Design review of a nanobody against the phage tail assembly protein of Rhodoblastus acidophilus

Target sequence: MTSRKFRTEGRRPMIPNNPNNSTVIPAPLPVATVNLSRPLMTHKGQVTSLELREPLAGSFFDHAEPFKIRVKDGRVDFDYDNAAMMRFLADMCGHDVTVLRGLAARDYMTVRTAVTDIILGLTGTEENPTNS

Starting nanobody, numbered sequentially along the chain: QVQLQESGGGLVQPGGSLRLSCAASGRPLSKYQASWFRQAPGKEREFVAVAIGSNAPSFYADSVQGRFTVSRDDAKNTVYLQMNSLKPEDTAVYYCAIRPLYASEDSPFYWGQGTQVTVSA

Co-folded model of the target and the binder:
């Protein structure tokens, strides 16, 4: 697992004032929107896009890893656990897994790529060894 | 189909720097992981560096770690290799190569034509 702080470098942003009820920490903002090629049917009607937010620590605690990275001889391969990926997707977009099973396969592949990108972004790009 | 064209090679003194570029055409680079390999005369091609995507960490061969930096600019459809603190053993033809962005199986590389880097006093 390759997690580290992905936000503010030692500082956290000031929480905005909310005049109605400011005792709650705001939910993570959406970081990606995926437009669907085929509408997804939900109990509240059709959905034509998914808004993805960063997963919370709970998703990592509650589910298997959605993918593993293998790096060997210049090959970078991703081994997906699609069941775990679907659970991460549910956490990140707020739809039940049972609803998400209705995604067109093409749309699932697009969404899986977006989720992978978000999760990899949590580790950032700090990979430098100490070398001048 | 996809075409990859490397540039920026040349002759450089030990300790010097070069920046290689690999321009992709025919397909958007954003759908691929991009790698640099090199091949010295009489040796097998070896891995140098890989940029998986804009948000993913890069990976490097031990021999170049800390000296080389791979980066990509998907808007320009180009991947770069910044090579610092060059040594004579870095002399090789450098190749750009791509595979699907989040490949899960034995996807083949698509290879560029190569650019010569020579490090000598």
């Amino acid at each position: 697992m390759t997690s580290r702080k992905f936000r503010t470098e030692g500082r956290r942003p000031m929480i905005p004032n909310n005049p109605n009820n400011s005792t709650v920490i705001p939910a993570p903002l959406p970081v990606a929107t995926v437009n669907l090629s085929r509408p997804l049917m939900t109990h509240k009607g059709q959905v034509t896009s998914l808004e993805l937010r960063e997963p919370l620590a709970g998703s990592f605690f509650d589910h298997a890893e959605p993918f593993k990275i293998r790096v060997k001889d210049g090959r970078v391969d991703f081994d997906y656990d699609n069941a775990a990926m679907m659970r991460f997707l549910a956490d990140m977009c707020g739809h039940d897994v049972t609803v998400l099973r209705g995604l067109a396969a093409r749309d699932y592949m697009t969404v899986r790529t977006a989720v992978t990108d978000i999760i990899l972004g949590l580790t950032g790009t700090e990979e430098n060894p100490t070398n001048s | 189909q996809v075409q990859l064209q490397e540039s920026g090679g040349g002759l450089v003194q030990p300790g010097g720097s070069l920046r290689l570029s690999c321009a992709a055409s025919g397909r958007p680079l954003s759908k691929y992981q991009a790698s640099w390999f090199r091949q010295a005369p009489g040796k097998e091609r070896e891995f140098v560096a890989v940029a998986i995507g804009s948000n993913a960490p890069s990976f490097y061969a031990d021999s170049v770690q800390g000296r080389f930096t791979v980066s990509r600019d998907d808007a320009k459809n180009t991947v770069y290799l910044q090579m610092n603190s060059l040594k004579p053993e870095d002399t090789a033809v450098y190749y750009c190569a791509i595979r699907p962005l989040y490949a899960s199986e034995d996807s083949p590389f698509y290879w560029g034509q190569g650019t010569q880097v020579t490090v000598s006093a």

Every structure and binding effect described here is computed, not measured.

The first mutant carries p.Gln33Tyr in CDR1, where the binder's glutamine hydrogen-bonds to the backbone of target Val76. All told, the variant is predicted to bind more strongly, and it becomes the current lead. Tyrosine keeps that bond and rests against target Arg75 and Val76. The binder resettles, its Ser35 gaining a bond to the target's Gly74 backbone while its Arg99 loses one to Val76. The ring's added surface probably helps, though the repositioning may contribute too.

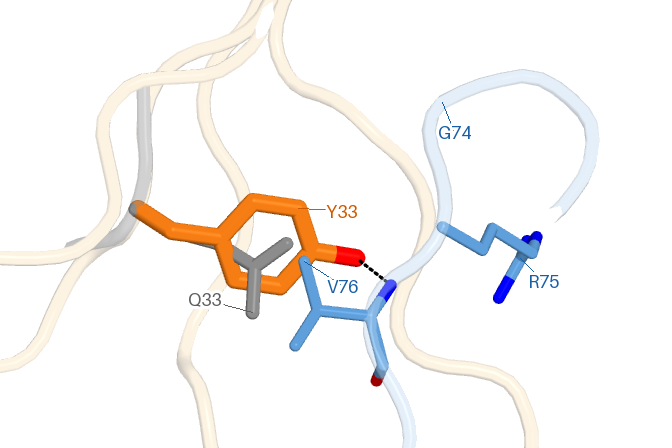
The p.Gln33Tyr site beside Gly74, Arg75 and Val76, with the old side chain gray, the new one orange and target residues blue. In every panel, a dashed line is a polar contact in that particular model; some don't hold up in repeat predictions, and the text doesn't count them.

In CDR2, p.Asn55Ile replaces an asparagine that lies against target Leu120 and Gly121 and shares a backbone hydrogen bond with Leu120. Should it be made, recognition is expected to continue about unaltered, so the current lead stays. Isoleucine keeps only the Gly121 contact, which suggests that the link to Leu120 is worth little.

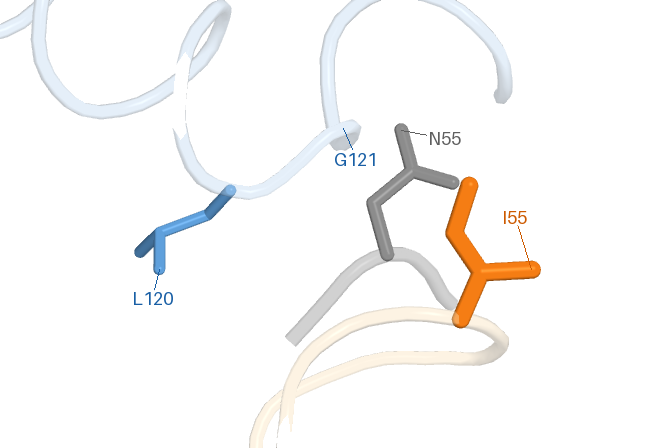
The p.Asn55Ile site with target Leu120 and Gly121.

Next door, p.Ser54Glu replaces a serine whose backbone also bonds to that of target Leu120. The predicted annotation is affinity-enhancing, and this mutant becomes the current lead. Glutamate makes no lasting contact with the target, and the binder's Asn55 lets go of Leu120 as well. The contacts do not explain the gain.

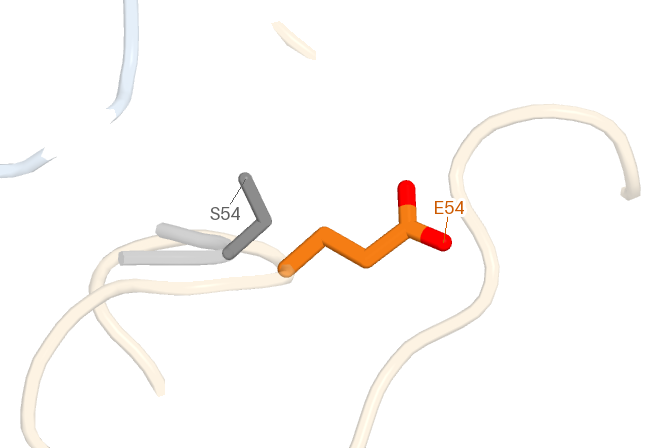
The p.Ser54Glu site, with no target residue near enough to be drawn.

In CDR3, p.Leu101Ile changes a leucine that leans on Phe78, a strand residue of the target. All told, the modelled variant binds more weakly and is set aside. Isoleucine loses Phe78, the binder moves, and its Tyr33 and Ser35 give up their bonds to the target backbone. Branching closer to the main chain may fit poorly with the surrounding residues as they stand in this design.

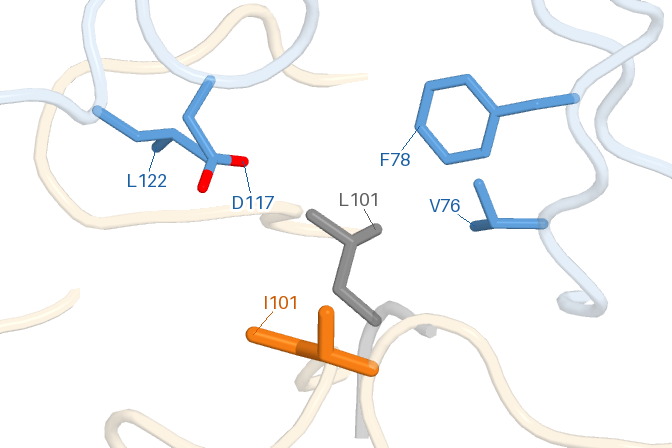
The p.Leu101Ile site with target Val76, Phe78, Asp117 and Leu122.

Another mutant combines p.Tyr33Gln, p.Ser58Thr in CDR2 and p.Ser104Pro in CDR3. The tyrosine contacts target Arg75 and Val76, while neither serine engages the target. With these made, predicted recognition stays much the same, and the current lead is kept. Gln33 retains the Val76 backbone bond, Thr58 grazes target Asn128 and Pro129, and Pro104 stays clear. In the shifted complex, the binder's Arg99 regains its bond to Val76, perhaps offsetting the lost ring, but the individual effects cannot be separated.

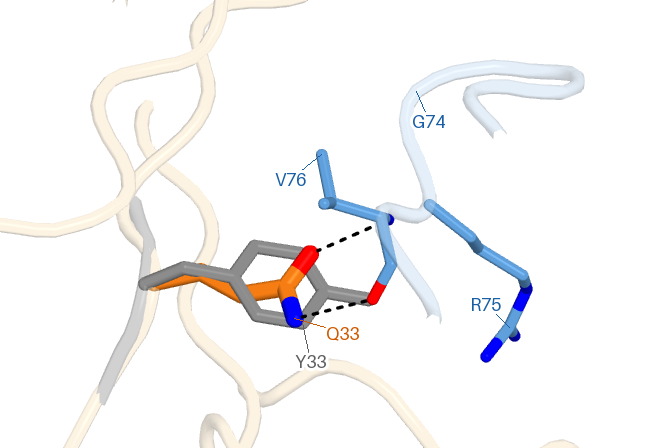
The p.Tyr33Gln site with target Gly74, Arg75 and Val76.

The replacement p.Tyr102Arg alters a CDR3 tyrosine that spans target Phe78 and the helix residues Thr113, Thr116 and Asp117, hydrogen-bonding to Asp117. Its computed annotation is strongly affinity-reducing, and it is dropped. Arginine forms a salt bridge with Asp117 and still touches Thr113, but loses Phe78 and Thr116. A charge pair apparently cannot substitute for a flat ring fitted between strand and helix.

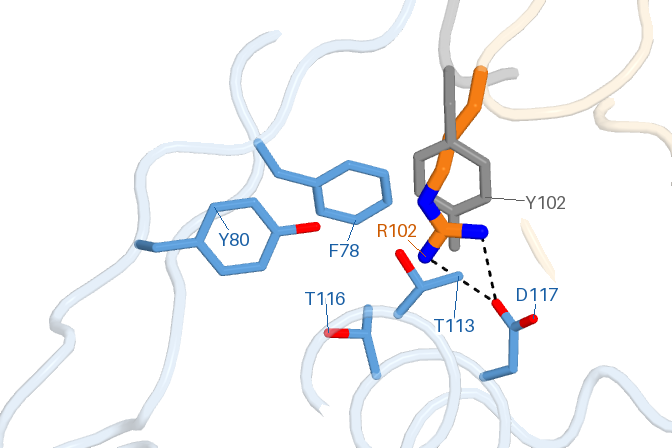
The p.Tyr102Arg site with target Phe78, Tyr80, Thr113, Thr116 and Asp117.

Further along CDR3, p.Glu105Ser replaces a glutamate that bonds to target Arg75 through its own backbone. All told, the variant is predicted to bind about as well, leaving the current lead in place. Serine only brushes Arg75. The glutamate side chain has no steady partner in this arrangement, which may be why shortening it costs so little.

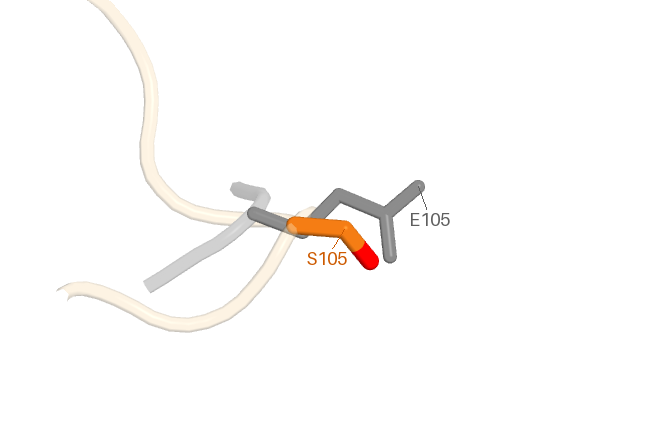
The p.Glu105Ser site, with no target residue in drawing range.

The mutant p.Phe109Met changes a CDR3 ring that rests against target Arg75. Should it be made, recognition is expected to stay roughly level, and it is not adopted. Methionine makes only glancing contact with target Gly74 and Arg75. Aromatic rings often pair well with arginine, but this pairing seems to add little.

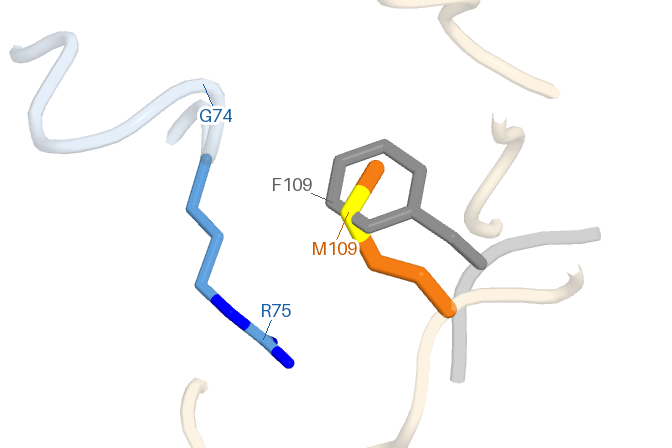
The p.Phe109Met site with target Gly74 and Arg75.

Next, p.Tyr33Gln and p.Leu101Ile return together with p.Ala103Gly in CDR3. Beforehand, the tyrosine contacts target Arg75 and Val76, the leucine touches Phe78, and the alanine has no steady partner. The set is annotated as affinity-enhancing in the prediction, and all three replacements enter the current lead. Gln33 bonds to the Val76 backbone, Ile101 holds Phe78 this time, and Gly103 stays free. The binder reseats so that its Arg99 bonds to the Val76 backbone and forms a salt bridge with target Asp77. Glycine's flexibility might let the loop accommodate isoleucine, but no mutant isolates it, so the credit belongs to the combination.

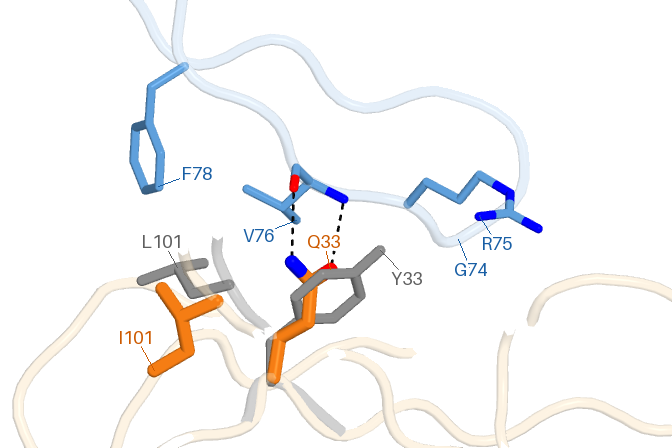
The p.Tyr33Gln and p.Leu101Ile sites with target Gly74, Arg75, Val76 and Phe78.

The following mutant joins p.Glu54Leu, p.Glu105Asn and p.Phe109Met. The binder's Glu54 has no steady contact, and its Phe109 lies on target Arg75. Its Glu105 now forms a salt bridge with target Arg70, touches Asp77 and sits near the like charge of Asp79. All told, the variant is predicted to bind more weakly and is not kept. Leu54 remains unengaged, Met109 keeps Arg75, and Asn105 merely skims Asp77. Losing the salt bridge, absent when serine was tolerated here, is a plausible cause, although removing the earlier beneficial Glu54 could matter as much.

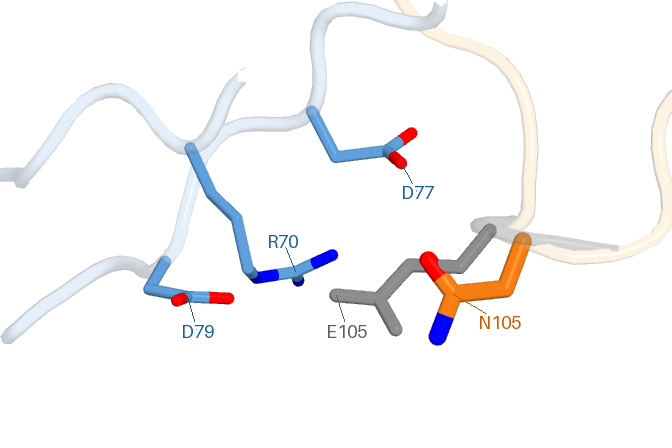
The p.Glu105Asn site with target Arg70, Asp77 and Asp79.

Another combination is p.Ser58Ala, p.Ile101Leu and p.Tyr102Ser. The serine hydrogen-bonds to Glu127 in a target loop, the isoleucine touches Phe78, and the tyrosine bridges Phe78 and the helix. Should these be made, modelled recognition deteriorates sharply, so the current lead stands. None of the new residues holds the target, and the displaced binder also loses the bond from its Ser35 to Gly74. Given the arginine result, removing the Tyr102 ring is the likeliest cause, though the other replacements may share in it.

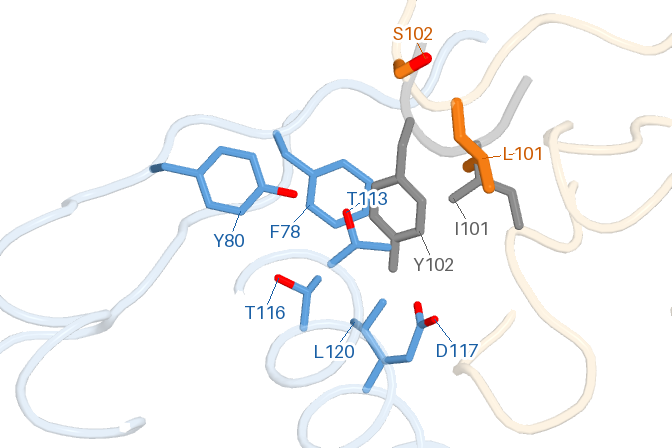
The p.Tyr102Ser and p.Ile101Leu sites with target Phe78, Tyr80, Thr113, Thr116, Asp117 and Leu120.

Within CDR3, p.Arg99Tyr, p.Ser107Lys and p.Phe109Leu come together. The arginine bonds to the target's Val76 backbone and pairs with Asp77, despite lying against the like-charged Arg75. The serine's backbone bonds to Arg75, which the phenylalanine also touches. The predicted annotation is strongly affinity-reducing, and the set is discarded. Tyr99 keeps only the Arg75 contact, Lys107 disengages, Leu109 scarcely reaches target Asp73, and the binder's Ile101 loses Phe78. The loss of arginine's polar links probably matters, but it is not tested alone.

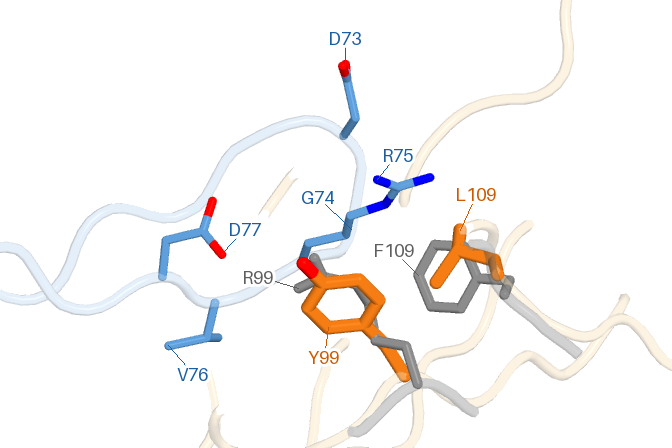
The p.Arg99Tyr and p.Phe109Leu sites with target Asp73, Gly74, Arg75, Val76 and Asp77.

Back in CDR1, p.Gln33Trp replaces the glutamine that touches target Val76 and bonds to its backbone. All told, the variant is expected to bind far more weakly and is not retained. Tryptophan contacts Val76 and Phe78 but lacks the hydrogen bond. The binder moves, its CDR2 gaining backbone bonds to the target helix while its Ser35 loses Gly74. Both glutamine and tyrosine can make the Val76 bond, so the likely problem is a bulkier ring that cannot place a polar group there.

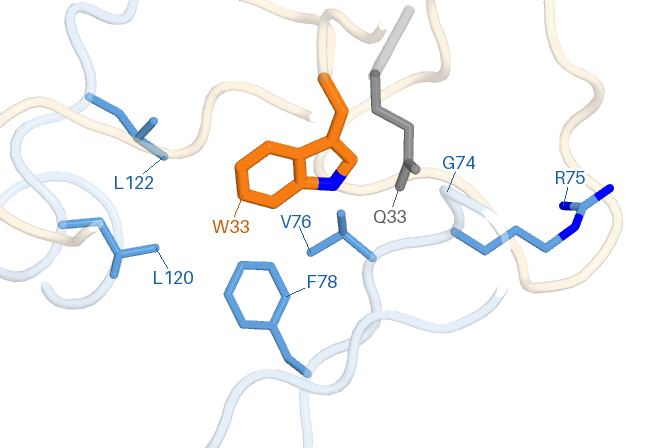
The p.Gln33Trp site with target Gly74, Arg75, Val76, Phe78, Leu120 and Leu122.

In CDR2, p.Asn55His changes an asparagine that now only skims target Leu120, Gly121 and Gly124. Should it be made, predicted recognition is essentially unaltered, and the current lead remains. Histidine skims the same residues, and the binder's Pro57 picks up target Thr123. Together with the isoleucine result, this suggests a tolerant position at the rim of the interface.

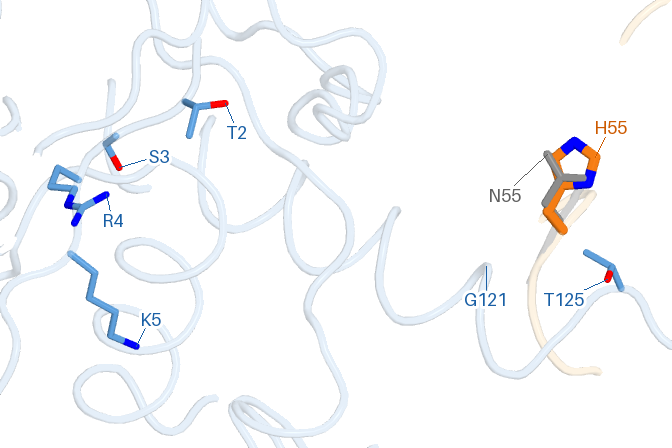
The p.Asn55His site with target Thr2, Ser3, Arg4, Lys5, Gly121 and Thr125.

A further mutant combines p.Ser35Glu in CDR1 with p.Ile101Val and p.Ser107Asn. The binder's Ser35 bonds to the target's Gly74 backbone, its Ile101 touches Phe78, and its Ser107 backbone bonds to Arg75. The computed annotation is strongly affinity-reducing, and the mutant is left behind. The complex cannot be modelled reliably, so no new contacts can be assigned. A longer, charged glutamate might crowd the Gly74 loop, but that is conjecture and any of the three could be responsible.

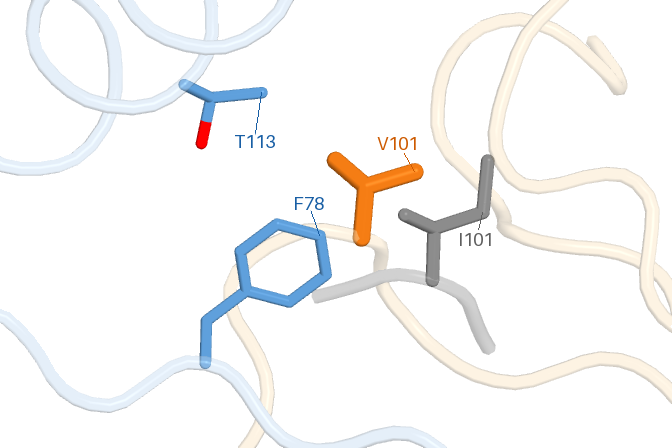
The p.Ile101Val site with target Phe78 and Thr113.

The replacement p.Tyr102Leu revisits the tyrosine that contacts target Phe78, Thr113, Thr116 and Asp117. All told, the variant is predicted to bind far more weakly, and the current lead is unchanged. Leucine keeps Phe78 and Thr113 but loses Thr116 and Asp117, hydrogen bond included. Since neither arginine's polarity nor leucine's hydrophobicity suffices, the site appears to need both ring and hydroxyl.

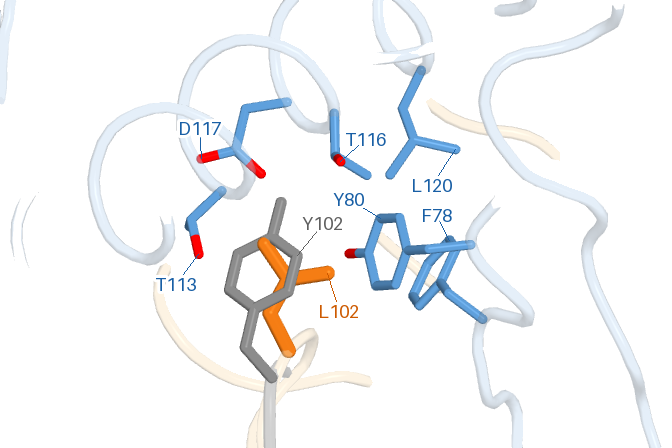
The p.Tyr102Leu site with target Phe78, Tyr80, Thr113, Thr116, Asp117 and Leu120.

The best design overall carries p.Ser54Glu, p.Leu101Ile and p.Ala103Gly, with position 33 back at glutamine. Its interface is modelled with confidence, and it is predicted to bind far better than the starting nanobody.

Final sequence: QVQLQESGGGLVQPGGSLRLSCAASGRPLSKYQASWFRQAPGKEREFVAVAIGENAPSFYADSVQGRFTVSRDDAKNTVYLQMNSLKPEDTAVYYCAIRPIYGSEDSPFYWGQGTQVTVSA

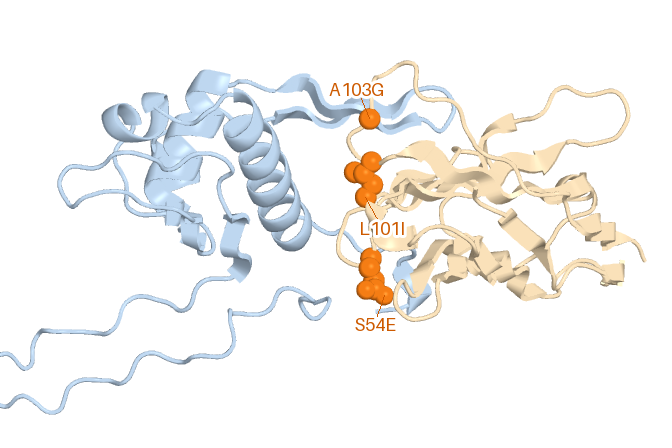
The whole final complex, with the target pale blue, the binder pale orange and side chains that differ from the start as orange spheres.

The predictions favor a binder that follows the target's loop and strand from Gly74 to Phe78 and reaches across to the helix around Asp117. The clearest preference is tyrosine at binder position 102, covering target Phe78, Thr113 and Thr116 while bonding to Asp117. Position 33 favors a side chain that can hydrogen-bond to the Val76 backbone, either glutamine or tyrosine depending on context. Position 101 favors a hydrophobic residue that reaches Phe78, with isoleucine succeeding only alongside Gln33 and Gly103.

On the weaker evidence of combined replacements, the predictions also favor keeping the binder's small Ser35 by target Gly74, its Arg99 by Val76 and Asp77, and its Glu105 by Arg70. Glu54 is favored for reasons the contacts do not reveal. Binder position 55 tolerates isoleucine or histidine and position 109 tolerates methionine, without predicted gain. The changes to avoid are tryptophan at 33, loss of the tyrosine at 102, and combinations that break the hydrogen bonds to the target backbone at Gly74 and Val76.